Client: An exposed tryptophan sits among the strands at this site on the target, a fibronectin type-III domain of human usherin.

The target sequence is: RGANLTASVLNHTAIDVRWAKPTVQDLQGEVEYYTLFWSSATSNDSLKILPDVNSHVIGHLKPNTEYWIFISVFNGVHSINSAGLHATTCDG

The starting minibinder is: SDAETRRILLDYARQILEEVLERSDDEERREAAREFYRRFLREADTKPISELMRANFEAERRLLAQ

Predicted complex (target, then binder):
Amino acid sequence: RGANLTASVLNHTAIDVRWAKPTVQDLQGEVEYYTLFWSSATSNDSLKILPDVNSHVIGHLKPNTEYWIFISVFNGVHSINSAGLHATTCDG
Amino acid sequence: SDAETRRILLDYARQILEEVLERSDDEERREAAREFYRRFLREADTKPISELMRANFEAERRLLAQ
Repeated sequence: RGANLTASVLNHTAIDVRWAKPTVQDLQGEVEYYTLFWSSATSNDSLKILPDVNSHVIGHLKPNTEYWIFISVFNGVHSINSAGLHATTCDG
Repeated sequence: SDAETRRILLDYARQILEEVLERSDDEERREAAREFYRRFLREADTKPISELMRANFEAERRLLAQ
């Protein structure tokens, strides 16, 4: 549900994430902003992203670390979340 | 903000419940999803955000495994 999120591990400290804008039926409105979340066992972070942007490189990650990643879409009234992805950074 | 993040995580938990109820005929799984959401509702304002994120991650894996 929500934006279709995919991820590619770039190196030991970075993951490239990409998403598609949700369908009109799913969103029932226009994207006001996205919020990208990423979390490990020891950290959680997020970033607000402009509605015209569909990719982001998450940097400054710990090496050899599993991250759970999802993106939330706000339409001015409700948020709709993607399914979560798991990606593990490379060993440095 | 923390309040906005907690709201997003609560919406995530609600989506897990809704997807289980939409996709599963297994009453044990459906009740497990209801109990997960009920507990998440009780804790959303008080537990650390990292714990709420972990709870959603584990529930999604357990209840919606592919």

How do they meet?

Consultant: Binder helix 1 lies across target Phe37, Phe70 and Asn81, while helix 3 covers that tryptophan, Trp68, and reaches target Asn44 and Glu66. All structures and outcomes here are computed rather than measured, so they may be mistaken.

Client: The first trial is Ile49→Gln, in binder helix 3. What happens?

Consultant: It is predicted to be neutral. Isoleucine only grazes target Asn44, and glutamine finds no lasting partner. Binder Met53 also loses contact with target Ser39. The starting design remains the incumbent, our best so far.

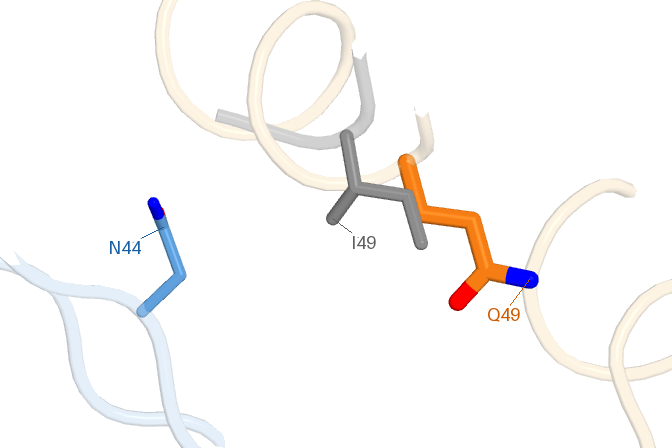
Ile49→Gln beside target Asn44, with the old side chain gray, the new one orange and the target blue. Throughout, dashed lines are the polar contacts of just the one model drawn; the text follows the consensus of the predictions, so the two can differ.

Client: And Tyr12→Asn, in helix 1?

Consultant: That ranks far lower. Tyrosine rests against target Trp68, Phe70 and Asn81 and hydrogen-bonds to the Gly84 backbone. With asparagine, the binder cannot be placed reliably, perhaps because a short polar side chain leaves the aromatic patch uncovered.

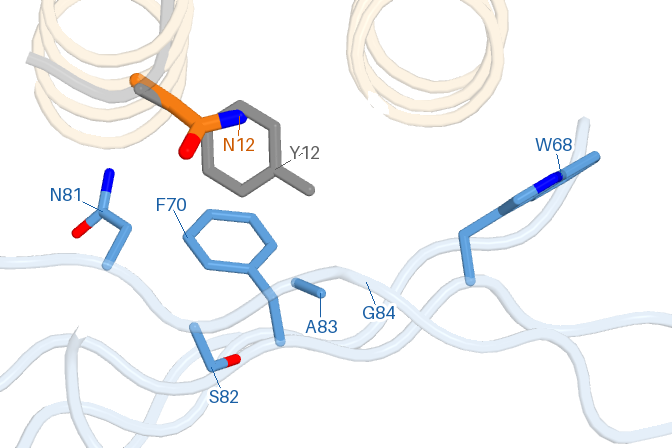
Tyr12→Asn with target Trp68, Phe70, Asn81 and Gly84.

Client: What about Arg54→Gln, in helix 3?

Consultant: It is predicted to be helpful and joins the incumbent. Arginine merely brushes target Ser40 and Ala41, whereas glutamine hydrogen-bonds to the Ser40 backbone and to Asn44. A shorter amide, able to donate and accept, seems to suit this polar edge. Binder Tyr12 and Glu60 also gain hydrogen bonds to target Trp68.

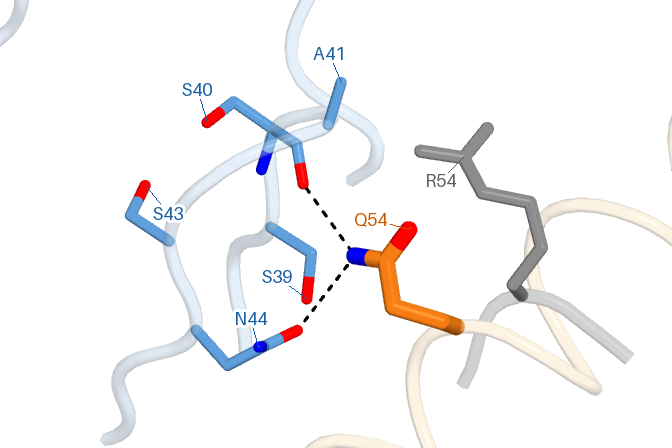
Arg54→Gln with target Ser40, Ala41 and Asn44.

Client: How does Glu4→Leu/Phe57→His fare, in helices 1 and 3?

Consultant: The pair ranks about level and is not kept. Leucine gives up the hydrogen bond to target Tyr33. Histidine retains contact with target Trp68 and His86, hydrogen-bonding to the latter, but leaves Ser40, and binder Gln54 loses its new bonds. Gains and losses may cancel.

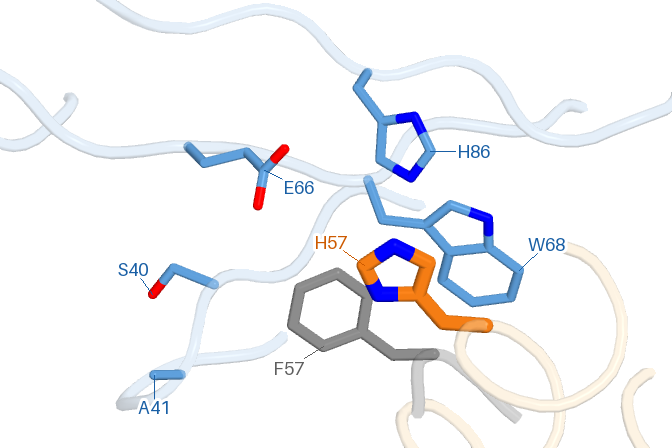
Phe57→His with target Ser40, Trp68 and His86.

Client: What does Tyr12→Arg do?

Consultant: It ranks higher, giving a new incumbent. Of tyrosine's partners, arginine keeps only target Phe70, presumably through its long hydrocarbon stem. Meanwhile, binder Glu4 gains contacts with target Phe74 and Ser79, and binder Ile8 also reaches Ser79. The benefit may come from how helix 1 settles as a whole.

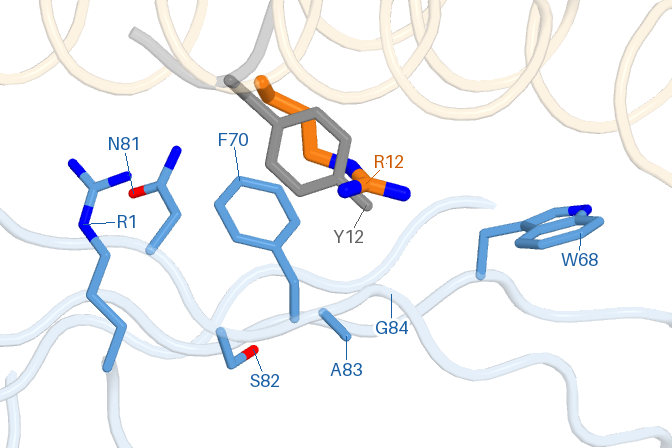
Tyr12→Arg with target Trp68, Phe70 and Asn81.

Client: And Arg61→Lys, in helix 3?

Consultant: This substitution is predicted to be harmful. Arginine forms a salt bridge with target Glu66, while lysine only skims Glu66 and Trp68. The charge is unchanged, so arginine's reach and broad guanidinium group probably matter.

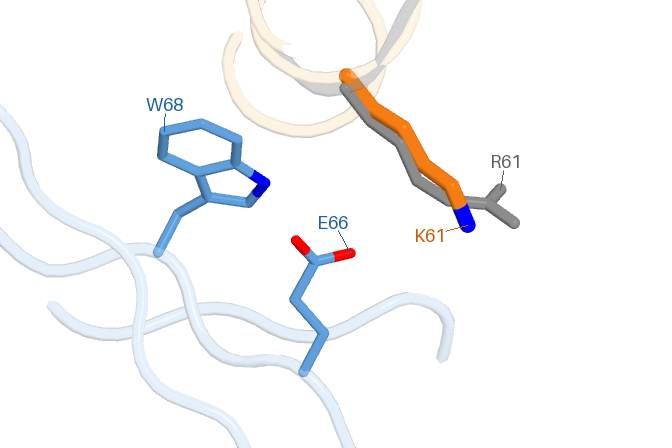
Arg61→Lys with target Glu66 and Trp68.

Client: What comes of Ser50→Asn/Glu60→Gln, both in helix 3?

Consultant: Together they are predicted to be beneficial, and both carry forward. Position 50 keeps its backbone hydrogen bond to target Asn44, and position 60 still leans on target Trp68. A negative charge disappears, but the contacts do not explain the gain, and neither substitution can be credited alone.

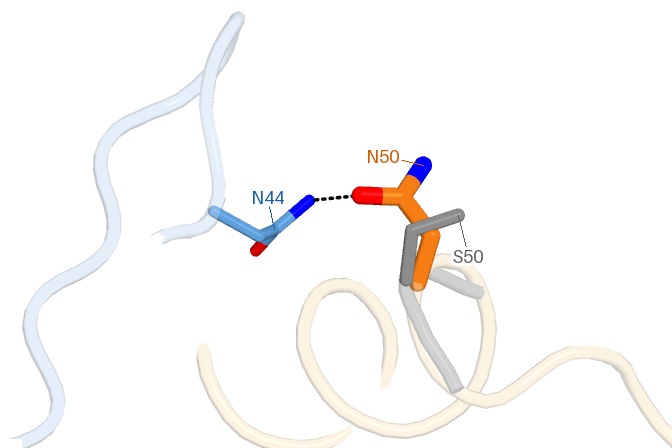
Ser50→Asn with target Asn44.

Client: How about Asp11→Lys/Gln15→Arg, in helix 1?

Consultant: The pair ranks far lower. In the incumbent, Asp11 hydrogen-bonds to target Asn81, and Gln15 to the backbone of target Ser82. The variant has no dependable placement. Long positive side chains crowded around binder Arg12 may be unfavorable, though either substitution could be responsible.

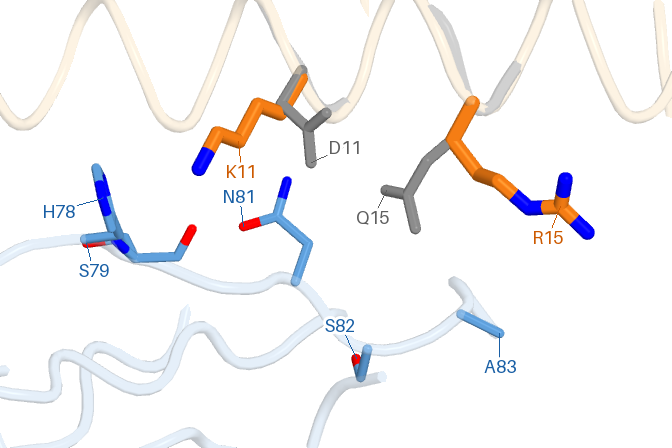
Asp11→Lys/Gln15→Arg laid onto the earlier design's pose, with target Asn81 and Ser82.

Client: And Phe57→Ser?

Consultant: It is predicted to be strongly deleterious. The phenyl ring nestles against target Ser39, Ser40, Ala41 and Trp68. Serine is probably too small to span them, and no convincing complex emerges.

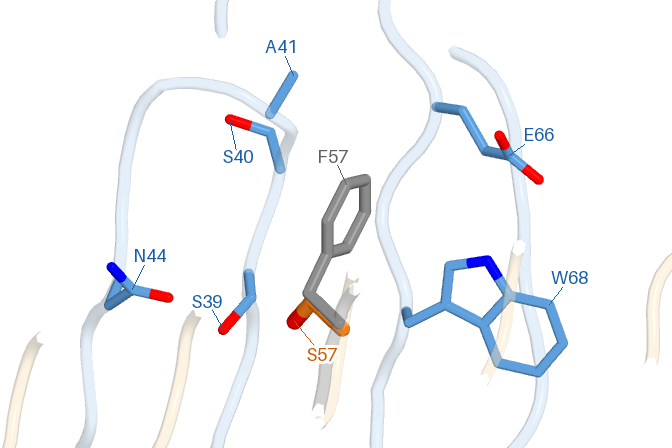
Phe57→Ser laid onto the earlier design's pose, with target Ser39, Ser40, Ala41 and Trp68.

Client: What about Arg12→Lys/Met53→Ser, in helices 1 and 3?

Consultant: This trial ranks much lower. Arg12 normally meets target Phe70, and Met53 lies against target Phe37, Asn44 and Asp45; the variant's arrangement is uncertain. Losing methionine's nonpolar bulk is a plausible cause, but its effect cannot be separated from the lysine's.

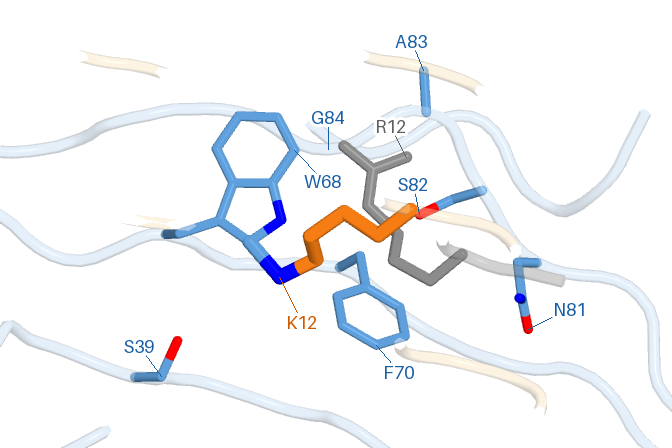
Arg12→Lys with target Trp68, Phe70 and Asn81.

Client: How does Phe57→Asn compare with the incumbent?

Consultant: It is predicted to be very harmful. The binder's position becomes unclear, so there are no new contacts to trust. A small amide presumably cannot replace the ring between target Trp68 and the stretch from Ser39 to Ala41.

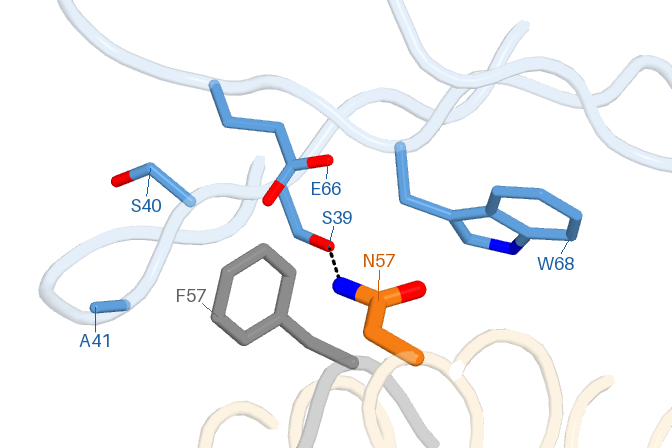
Phe57→Asn with target Ser39, Ser40, Ala41 and Trp68.

Client: And Asp11→Ala?

Consultant: That is predicted to be harmless, without improving on the incumbent, so Asp11 stays. The hydrogen bond to target Asn81 gives way to a glancing touch. That bond looks dispensable, so its loss alone probably does not explain the Asp11→Lys/Gln15→Arg result.

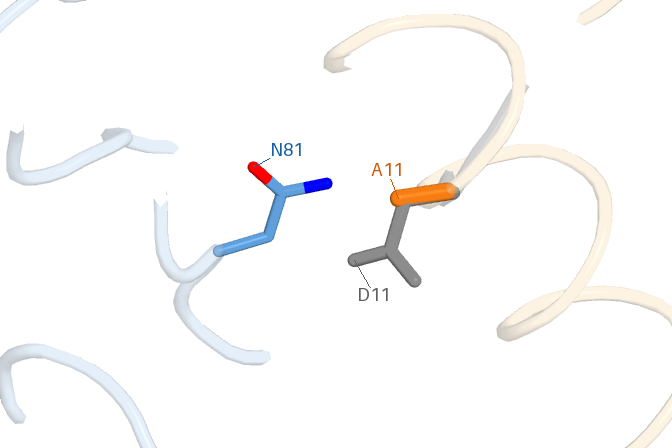
Asp11→Ala with target Asn81.

Client: What happens with Arg29→Lys/Phe57→Tyr?

Consultant: The pair ranks higher and becomes the incumbent. Position 29, in helix 2, has no persistent target contact with either residue. Tyrosine preserves phenylalanine's packing and adds a hydrogen bond to the backbone of target Ala41. That makes it the likelier contributor, although no trial isolates it.

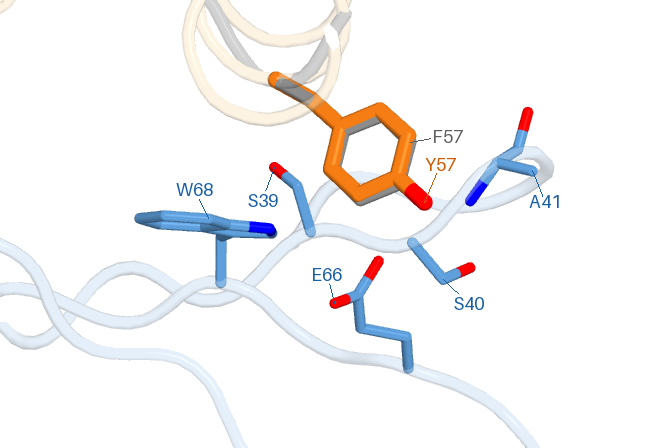
Phe57→Tyr with target Ser39, Ser40, Ala41 and Trp68.

Client: What about Tyr57→Val?

Consultant: Valine ranks far lower, and the binder finds no well-defined seat. A short, branched side chain probably cannot bridge target Trp68 and Ala41 as tyrosine does.

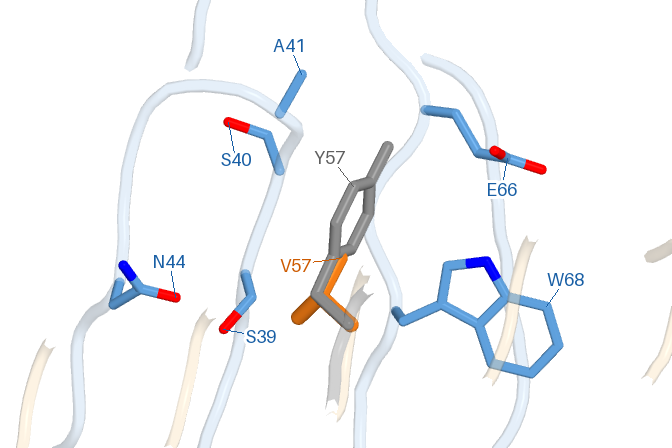
Tyr57→Val laid onto the earlier design's pose, with target Ala41 and Trp68.

Client: And Tyr57→Arg?

Consultant: It is predicted to be strongly deleterious. Arginine still touches target Ser39, Ser40, Ala41 and Trp68, but lacks the bond to the Ala41 backbone. Helix 1 contacts shift too, with binder Glu4 losing target Phe74 and Ser79. A flexible, charged chain seems a poor replacement for a rigid ring, even among the same neighbors.

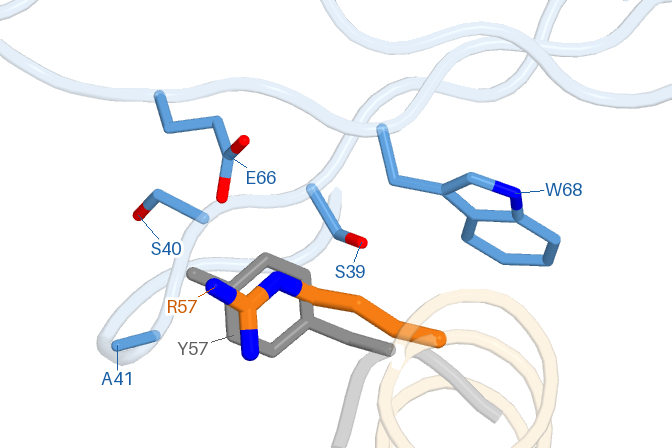
Tyr57→Arg with target Ser39, Ser40, Ala41 and Trp68.

Client: How does Tyr57→Leu fare?

Consultant: It ranks much lower. Tyrosine's packing and hydrogen bond give way to a complex too uncertain to interpret, suggesting that hydrophobicity without a flat ring is insufficient here.

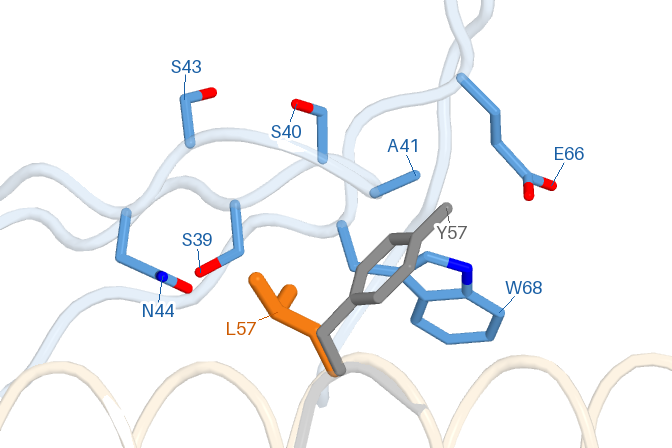
Tyr57→Leu laid onto the earlier design's pose, with target Ser40, Ala41 and Trp68.

Client: And Tyr57→His?

Consultant: Histidine is predicted to be very harmful. It stays against target Ser39, Ser40 and Trp68 but loses both packing and hydrogen bonding with Ala41, probably for lack of reach. Its earlier neutral showing comes from a comparison with phenylalanine, in a different background and alongside Glu4→Leu, so that tolerance need not transfer.

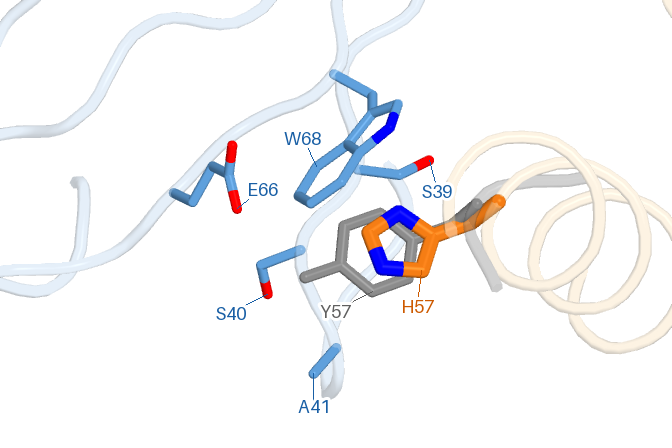
Tyr57→His with target Ser39, Ser40, Ala41 and Trp68.

Client: Which design is best overall?

Consultant: The one carrying Tyr12→Arg/Arg29→Lys/Ser50→Asn/Arg54→Gln/Phe57→Tyr/Glu60→Gln. It ranks far higher than the start, and its interface is predicted with confidence.

Its sequence is: SDAETRRILLDRARQILEEVLERSDDEEKREAAREFYRRFLREADTKPINELMQANYEAQRRLLAQ

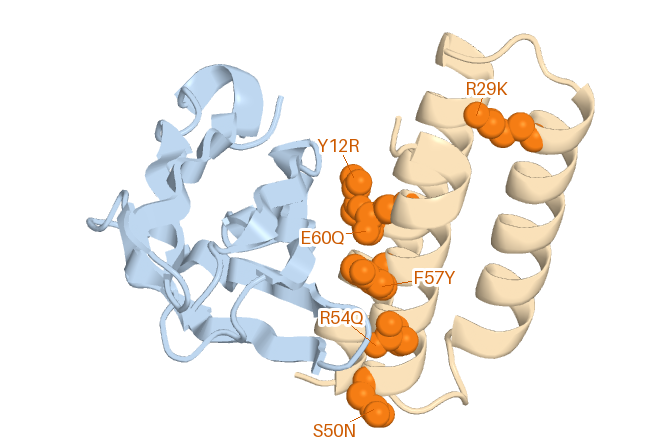
The final complex, with the target pale blue, the binder pale orange and side chains that differ from the start as orange spheres.

Client: So what does this target want from a binder?

Consultant: On helix 3, the predictions favor a large aromatic ring at position 57 against target Trp68, preferably tyrosine, which also bonds to the target's Ala41 backbone. They favor glutamine at 54 for the polar edge around target Ser40 and Asn44, and arginine at 61 for target Glu66. Binder Asn50 and Gln60 are supported only as a pair.

On helix 1, position 12 appears to need enough length to cover target Phe70, with arginine preferred to tyrosine. Binder Thr5, Ile8 and Leu9, joined by Met53, cover target Phe37, while binder Glu4 and Gln15 supply flanking hydrogen bonds, though none of these is varied alone. Positions 11 and 49 look more forgiving, accepting alanine and glutamine respectively.

The predictions argue against small, aliphatic or arginine side chains at 57, histidine in place of that tyrosine, asparagine at 12 and lysine at 61. They also disfavor the pairs Asp11→Lys/Gln15→Arg and Arg12→Lys/Met53→Ser.